The target is a DUF2383 domain-containing protein from Inconstantimicrobium porci.

Target sequence: MIVLVEVDKDIKNLNKYLEGIYMAINTFEHYVSMAKEEKNLSLLKDIELQFKSSAVDIINRIIDLGGKSKDEASLIGKVSETFINIKDKIMVQNDDQLLTEAYKYIETGLKMGNKFLNENELTTKSREIVVQDLKKQNALLDTFPSKIPLKK

Starting minibinder sequence: MSERDRRLAEQGARAFFEYMEENGITLVEPMSLEDIVRELLKPPGLSFLLVKATRPDGEPHFLALDVDRKEAEVVLLDLDRLKVASETVPLNA

In silico complex, binder last:
Amino acid sequence: MIVLVEVDKDIKNLNKYLEGIYMAINTFEHYVSMAKEEKNLSLLKDIELQFKSSAVDIINRIIDLGGKSKDEASLIGKVSETFINIKDKIMVQNDDQLLTEAYKYIETGLKMGNKFLNENELTTKSREIVVQDLKKQNALLDTFPSKIPLKK
Amino acid sequence: MSERDRRLAEQGARAFFEYMEENGITLVEPMSLEDIVRELLKPPGLSFLLVKATRPDGEPHFLALDVDRKEAEVVLLDLDRLKVASETVPLNA
């Protein structure tokens, strides 16, 4: 089933998804700054890099559609302001709590990403890119140590 | 554009080329040092580059460059974007 979607709407929705990726990058930069053990620092840096890779994939799709990363300065400012309001709520005493918070963040991001797919129209190719990106994000959960809670 | 940010990006780009030379990696789309610097400084300010590359045996890969204020990390990724190898180089701000 092919759904016809205007390019401008596709670009708008991809920028909305990209905003979420930038939030994830900023959040994991904060987690990286809090890590005390080298193995946990390495894990969190690897995850941050994967979100940066996701951002490149979305940006490249927007460019392919003839768009720009819409309102680049506005996007950066909006994400930075939102992150400032969130980071002060991240309260961890040790690396085990830090990894639990990071795990929960990714789980929440997966739920929000699936909601995004259900609520927003995308061209077939753009939808496939986001779906594959969410599969990559889901696979990140498997990189956490087994002691991290996997149930609600 | 900050002169400090450009200096860091130039150092990162050199680390990227050195990693390529040391490991026999070639880019699918050739890039100059200036091309890399321009990409690193491009809004929205990720200071991150991800490009298609090939290993000496011809196997396709990705090569990433991640620059922050203290270091550059060059990361070799397979086609599934999993890290195969990396190298970190300190930078002078």
């Amino acid at each position: 089933m092919i759904v016809l979607v205007e390019v401008d709407k596709d670009i708008k929705n991809l920028n909305k998804y990209l905003e979420g990726i930038y939030m994830a990058i900023n959040t994991f930069e904060h987690y990286v700054s809090m890590a005390k053990e080298e193995k946990n620092l390495s894990l969190l840096k690897d995850i941050e890099l994967q979100f940066k890779s996701s951002a490149v994939d979305i940006i490249n799709r927007i460019i392919d559609l003839g768009g720009k990363s819409k309102d680049e300065a506005s996007l950066i400012g909006k994400v930075s302001e939102t992150f400032i309001n969130i980071k002060d709520k991240i309260m961890v005493q040790n690396d085990d709590q830090l990894l639990t918070e990071a795990y929960k963040y990714i789980e929440t991001g997966l739920k929000m990403g699936n909601k995004f797919l259900n609520e927003n129209e995308l061209t077939t190719k753009s939808r496939e890119i986001v779906v594959q990106d969410l599969k990559k994000q889901n696979a990140l959960l498997d990189t956490f140590p087994s002691k991290i809670p996997l149930k609600k | 554009m900050s002169e400090r940010d450009r200096r860091l990006a130039e150092q990162g780009a050199r680390a990227f080329f050195e990693y390529m030379e040391e490991n026999g990696i070639t880019l699918v789309e050739p890039m100059s040092l200036e091309d890399i610097v321009r990409e690193l400084l491009k809004p929205p300010g990720l200071s991150f580059l991800l490009v298609k590359a090939t290993r000496p045996d011809g196997e396709p890969h990705f090569l990433a460059l991640d620059v922050d204020r203290k270091e550059a990390e060059v990361v070799l990724l397979d086609l599934d974007r999993l890290k195969v190898a990396s190298e970190t180089v300190p930078l002078n701000a």

All structures and binding outcomes described here come from computation, and none has been measured.

What does the swap D66Q, on the binder's second strand, do to the starting design?

Prediction: It is predicted to impair binding. D66 lies against the target's K52 and forms a salt bridge with it, while the glutamine candidate cannot be placed reliably on the target. Glutamine is both neutral and longer than aspartate, and this candidate alone cannot tell which difference matters. The starting design remains the current lead.

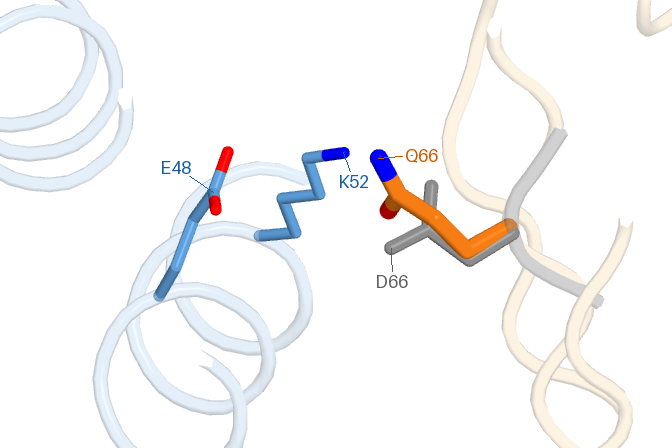
D66Q overlaid on the earlier pose near target E48 and K52, with the old side chain gray, the new one orange and target residues blue. In every panel, a dashed line is a polar contact in that particular model; the text goes by what most predictions agree on, which may be fewer bonds.

How does R81A, in a binder loop, fare?

Prediction: Binding is predicted to be severely impaired. R81 forms a salt bridge with target D57 and a hydrogen bond with S53, and its backbone bonds to Q50. The alanine candidate has no dependable pose. Losing the long polar side chain probably costs more than is gained by removing a positive charge near the target's K136.

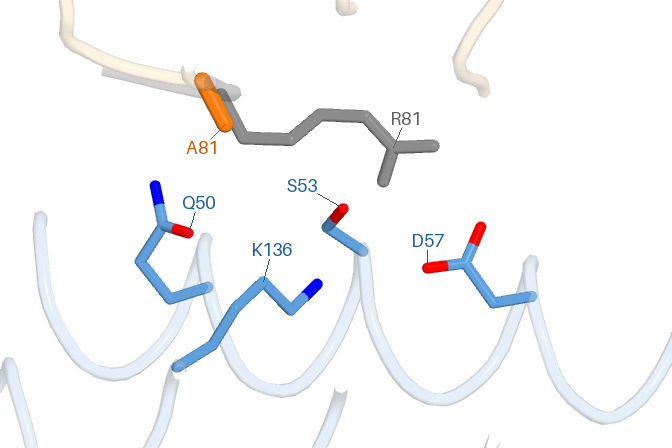
R81A overlaid on the earlier pose, with target Q50, S53, D57 and K136.

What happens with F48Y, on the binder's first strand?

Prediction: The swap is predicted to be very harmful. F48 rests on a stretch of target helix made up of L49, K52, S53 and V56. Tyrosine adds only a hydroxyl, yet the placement of the binder becomes uncertain. The site may have neither room nor a hydrogen-bond partner for that group.

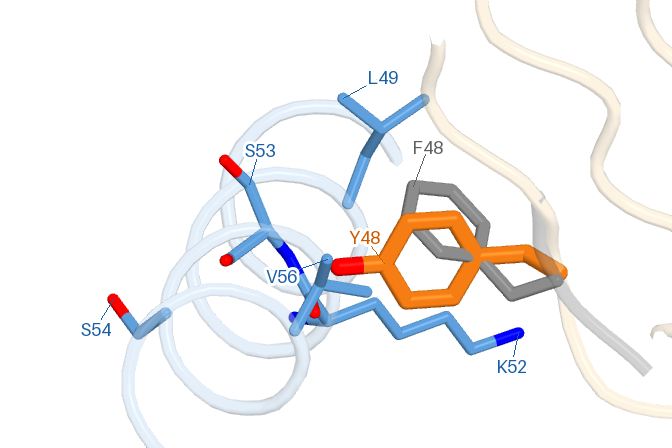
F48Y overlaid on the earlier pose, with target L49, K52, S53, S54 and V56.

What is the effect of L50D, further along the same strand?

Prediction: A large impairment of binding is predicted. L50 touches target S53 and V56, and no reliable arrangement emerges with aspartate. The swap removes a nonpolar contact and likely brings a negative charge close to the target's D57. Aspartate is also generally a poor fit for strands.

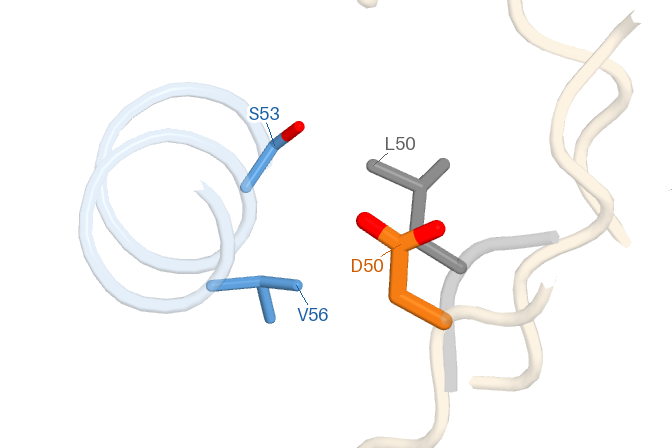
L50D beside target S53 and V56.

How does the binder respond to F48I?

Prediction: Isoleucine is predicted to impair binding badly. It is hydrophobic and suits strands, but the modelled complex is no longer trustworthy. A short, branched side chain probably cannot cover the target surface from L49 to V56 as the flat ring does.

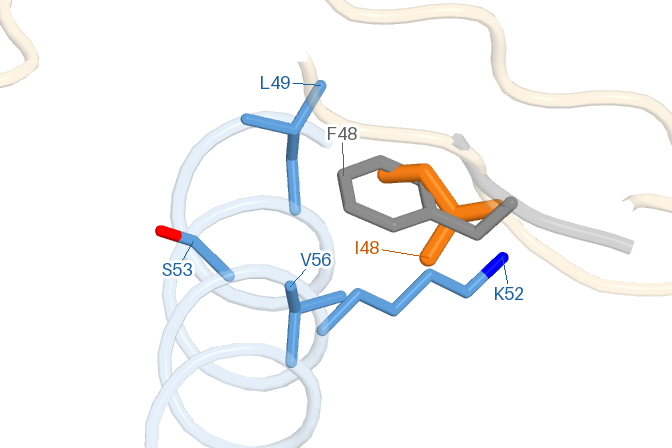
F48I overlaid on the earlier pose, with target L49, K52, S53 and V56.

What comes of D66G?

Prediction: This candidate is predicted to bind far less well than the current lead, and its position on the target is unresolved. Glycine leaves no side chain to meet the target's K52. It also makes the backbone more flexible, which may unsettle the binder's strand.

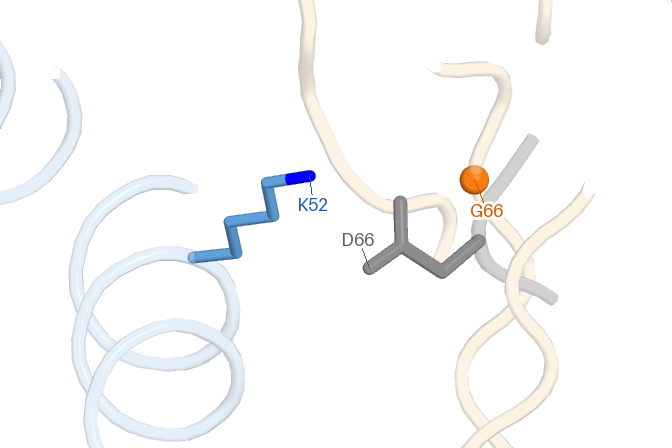
D66G overlaid on the earlier pose, with target K52.

And F48L?

Prediction: Leucine is predicted to be harmful, though less so than tyrosine or isoleucine. It too gives no dependable pose. Because leucine branches at the same carbon as phenylalanine, it may mimic part of the ring's contact with target L49, K52, S53 and V56, but it offers less surface.

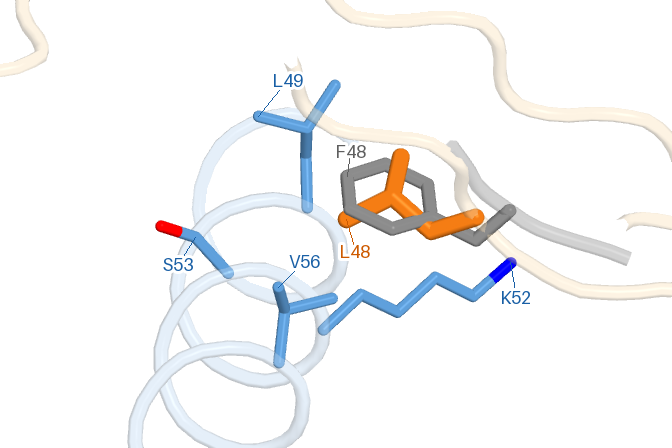
F48L overlaid on the earlier pose, with target L49, K52, S53 and V56.

What does L50R do?

Prediction: It is predicted to improve binding. Leucine only leaned on target S53 and V56. Arginine keeps the V56 contact, hydrogen-bonds to both the side chain and backbone of S53, and reaches D57 to form a salt bridge. The binder's R81 gives up its own hydrogen bond to S53, but the exchange appears worthwhile: a long carbon stem with a positive tip suits a spot where a nonpolar residue adjoins an acidic one. This candidate becomes the current lead, and L50R is carried forward.

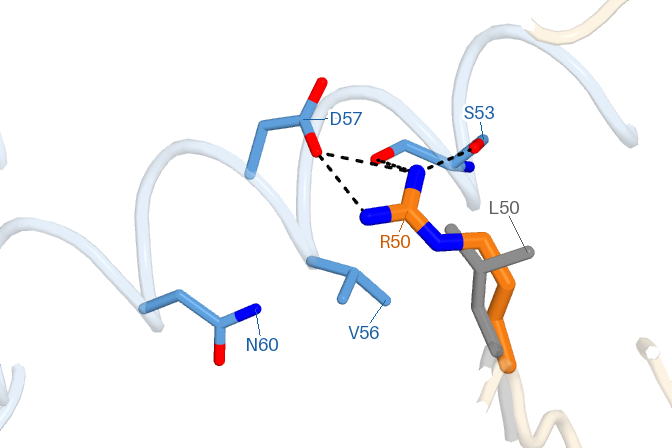
L50R with target S53, V56, D57 and N60.

With R50 in place, how does F48D fare?

Prediction: The swap is predicted to be severely harmful, and the binder has no well-defined position. Aspartate might seem a partner for the target's K52, but the ring it replaces also covers L49 and V56. Burying a small charged group against those nonpolar side chains is probably costly.

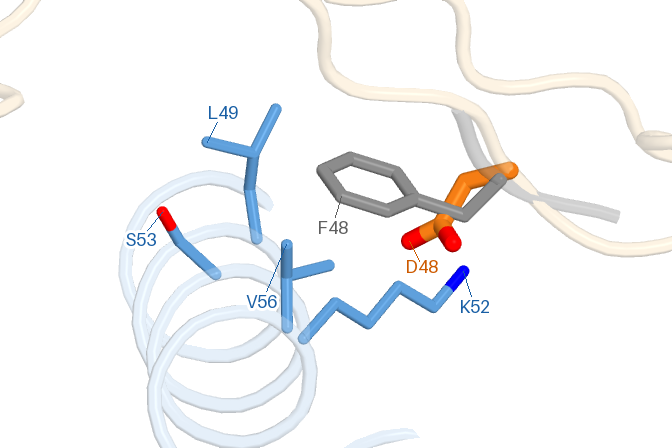
F48D overlaid on the earlier pose, with target L49, K52, S53 and V56.

What follows from reversing a binder charge with R81E?

Prediction: The reversal is predicted to impair binding. In the current lead, R81 forms salt bridges with target D57 and D133, hydrogen-bonds to Q50 and S54, and lies along S53 and K136. Glutamate trades these for a salt bridge with K136 and a hydrogen bond to S53, while sitting close to the like-charged D57. The binder's D66 also comes to touch target L49. The new contacts seem to compensate only partly for the lost network.

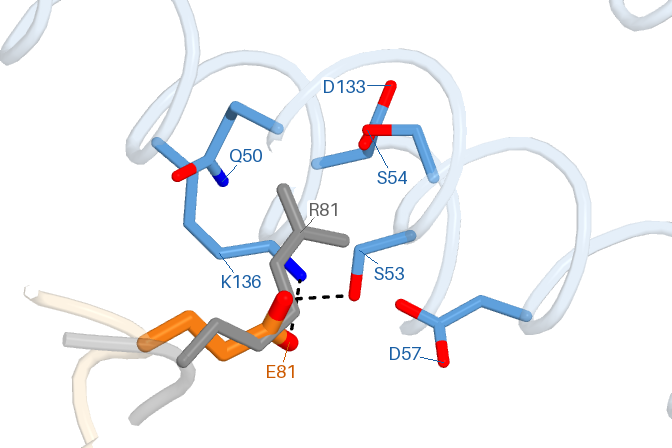
R81E with target Q50, S53, S54, D57, D133 and K136.

What about R81S?

Prediction: Serine is predicted to impair binding greatly, and the candidate cannot be docked with any certainty. It can form hydrogen bonds, but it is uncharged and probably far too short to span the target's Q50, S54, D57 and D133 as arginine does.

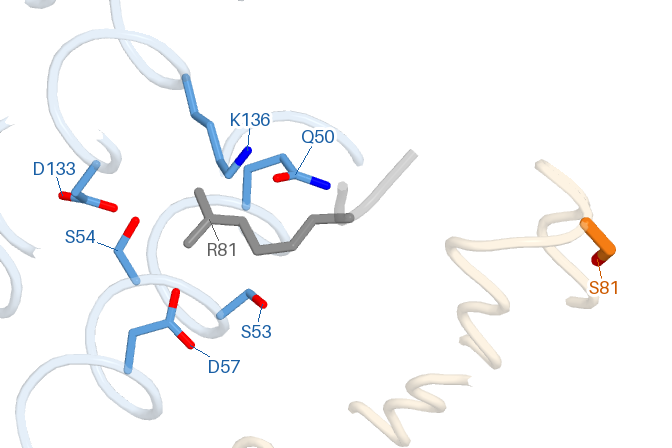
R81S overlaid on the earlier pose, with target Q50, S53, S54, D57, D133 and K136.

How does R81Y compare with the current lead?

Prediction: Here the swap is predicted to be highly harmful, with no reliable binding geometry. Tyrosine is large and has a polar tip, but its rigid, neutral ring cannot reproduce the salt bridges to target D57 and D133. The site appears to call for charge and flexibility as well as reach.

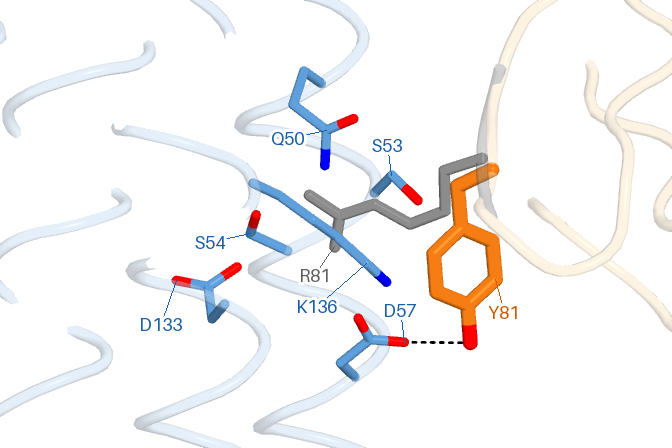
R81Y with target Q50, S53, S54, D57, D133 and K136.

What is the result of F48S?

Prediction: Binding is predicted to be heavily impaired. Serine removes the ring that sits against target L49, K52, S53 and V56, and the pose becomes doubtful. A small polar side chain would presumably leave a gap in the middle of the interface.

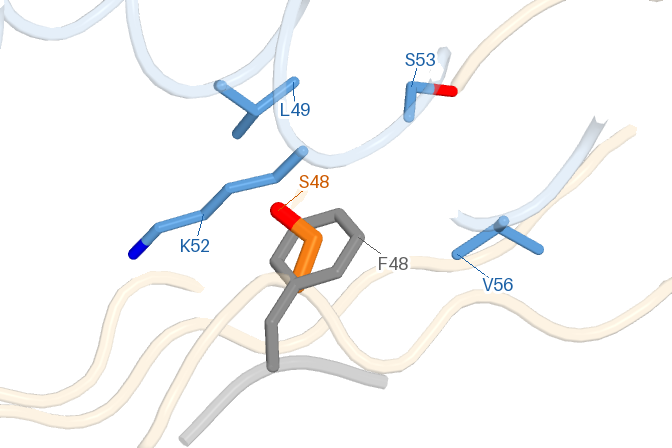
F48S overlaid on the earlier pose, with target L49, K52, S53 and V56.

What does D66N change?

Prediction: It is predicted to be harmless, with binding about the same. The salt bridge from D66 to target K52 becomes a hydrogen bond from asparagine. Alongside the glutamine and glycine results, this suggests that a polar group at the right distance matters more than charge, although those candidates were made before L50R. The current lead keeps D66.

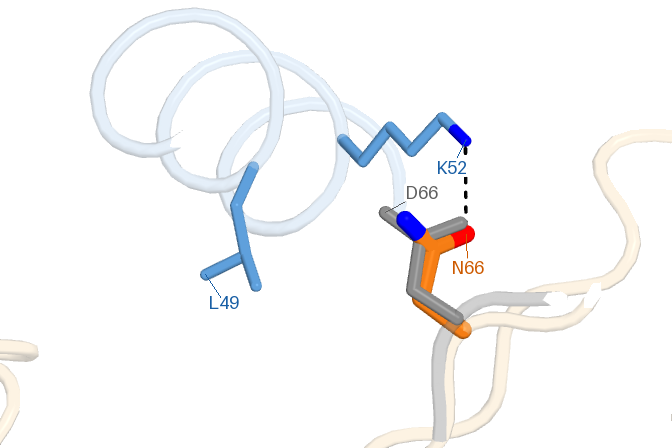
D66N with target L49 and K52.

What happens when the binder takes R50I?

Prediction: A steep impairment of binding is predicted, and the binder's placement is unclear. Isoleucine cannot make arginine's hydrogen bonds to target S53 or its salt bridge to D57. Leucine lacked those too and still gave a defined interface, so isoleucine's branching next to the backbone may be a further handicap.

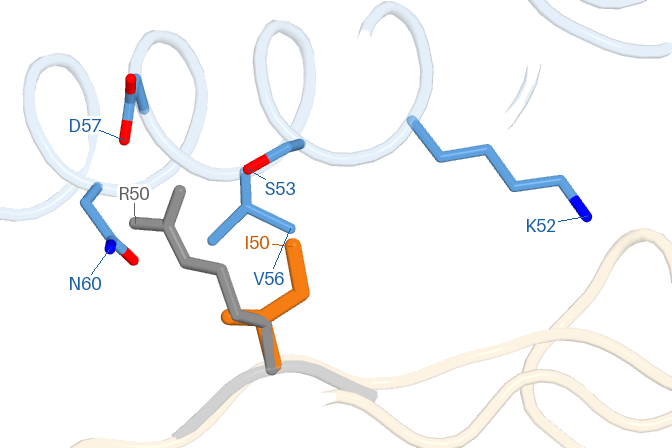
R50I overlaid on the earlier pose, with target K52, S53, V56, D57 and N60.

How does D80W, in the binder loop that holds R81, turn out?

Prediction: Tryptophan is predicted to be very harmful. D80 only grazes the target's K136, yet replacing it leaves no credible pose. So light a contact does not readily explain the result. Aspartate may help shape the loop that presents R81, or the bulky ring may simply not fit.

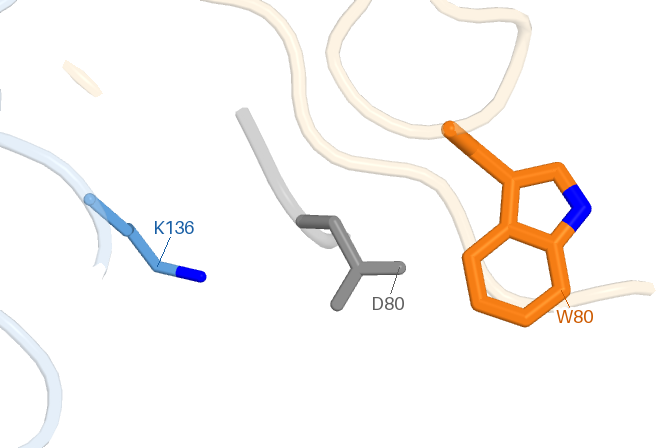
D80W overlaid on the earlier pose, with target K136.

What is the effect of L41F, in the binder's second helix?

Prediction: It is predicted to improve binding greatly. Neither leucine nor phenylalanine makes a lasting contact with the target, so direct contacts do not account for the gain. The larger ring may pack better within the binder and steady the nearby loop carrying P44 and L46. This candidate becomes the current lead, with both L41F and L50R.

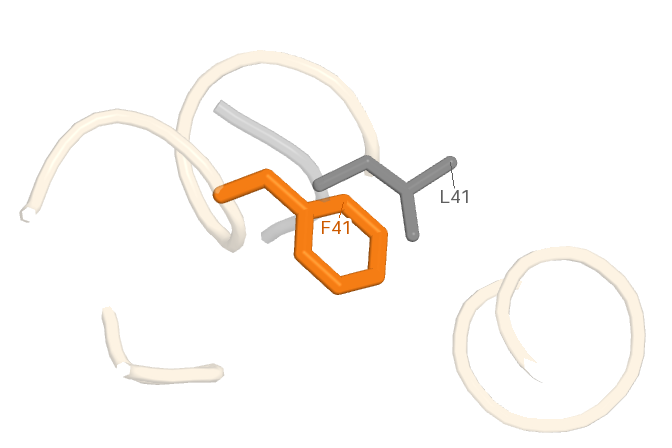
L41F, with the old binder overlaid on the new pose and no target residue close enough to be drawn.

With F41 in place, what does F48W do?

Prediction: The swap is predicted to impair binding severely. Tryptophan is aromatic like phenylalanine, but the candidate finds no dependable position on the target. Its larger ring system probably overfills the space against target L49, K52, S53 and V56. The current lead is unchanged.

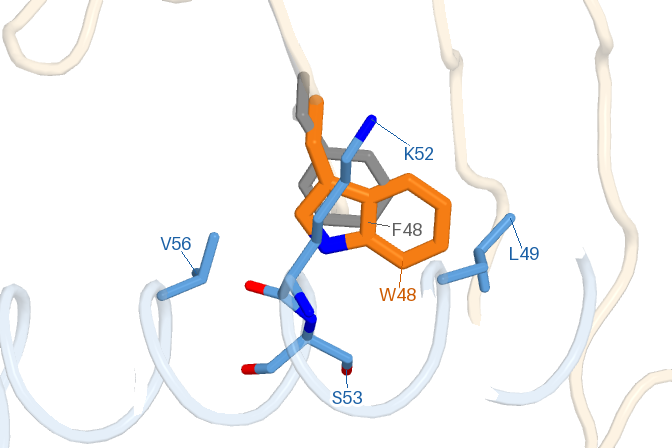
F48W overlaid on the earlier pose, with target L49, K52, S53 and V56.

Which design is best overall?

Prediction: The design with L41F/L50R is predicted to bind far better than the start, and its interface is modelled with confidence.

Final sequence: MSERDRRLAEQGARAFFEYMEENGITLVEPMSLEDIVRELFKPPGLSFLRVKATRPDGEPHFLALDVDRKEAEVVLLDLDRLKVASETVPLNA

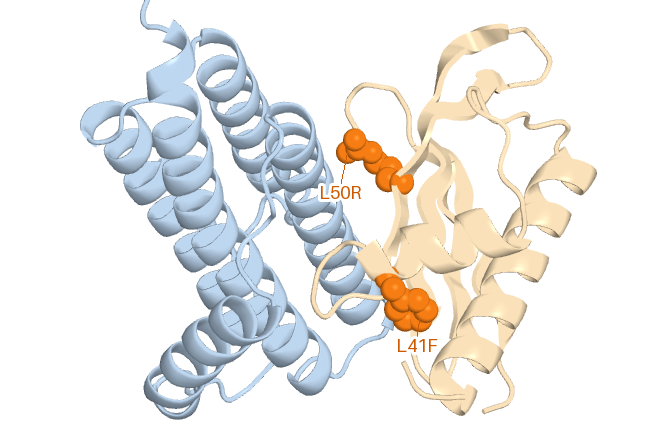
The final complex, with the target pale blue, the binder pale orange and the side chains changed by L41F/L50R as orange spheres.

What does this target want from a binder?

The predictions favor a closely fitted nonpolar center on the target helix that carries L49 and V56. Binder position 48 needs phenylalanine, since every replacement, whether aliphatic, polar, charged or a larger aromatic, is predicted to be harmful.

Beside that center, they favor long, positive side chains. The binder's R50 engages target S53 and D57, while R81 reaches Q50, S54, D57 and D133. Acidic, short or bulky neutral replacements are best avoided at these positions. Opposite target K52, binder position 66 suits a short polar residue, aspartate or asparagine, over glutamine or glycine.

Binder position 80 favors aspartate over tryptophan, and in the final model it forms a salt bridge with target K136. Position 41 favors phenylalanine over leucine, which shows that a residue without steady target contact can still matter greatly to predicted binding.

The remaining contacts are untested by swaps. The binder's V75 and L77 cover target L49, and its P44 and L46 meet the patch around target Y22, I25 and L75. Binder E71 pairs with target K45, and binder K83 with target D46, although the binder's E73 also brings a like charge near D46. Overall, the predictions favor keeping F48 snugly seated and surrounding it with polar side chains whose length and charge match their partners on the target.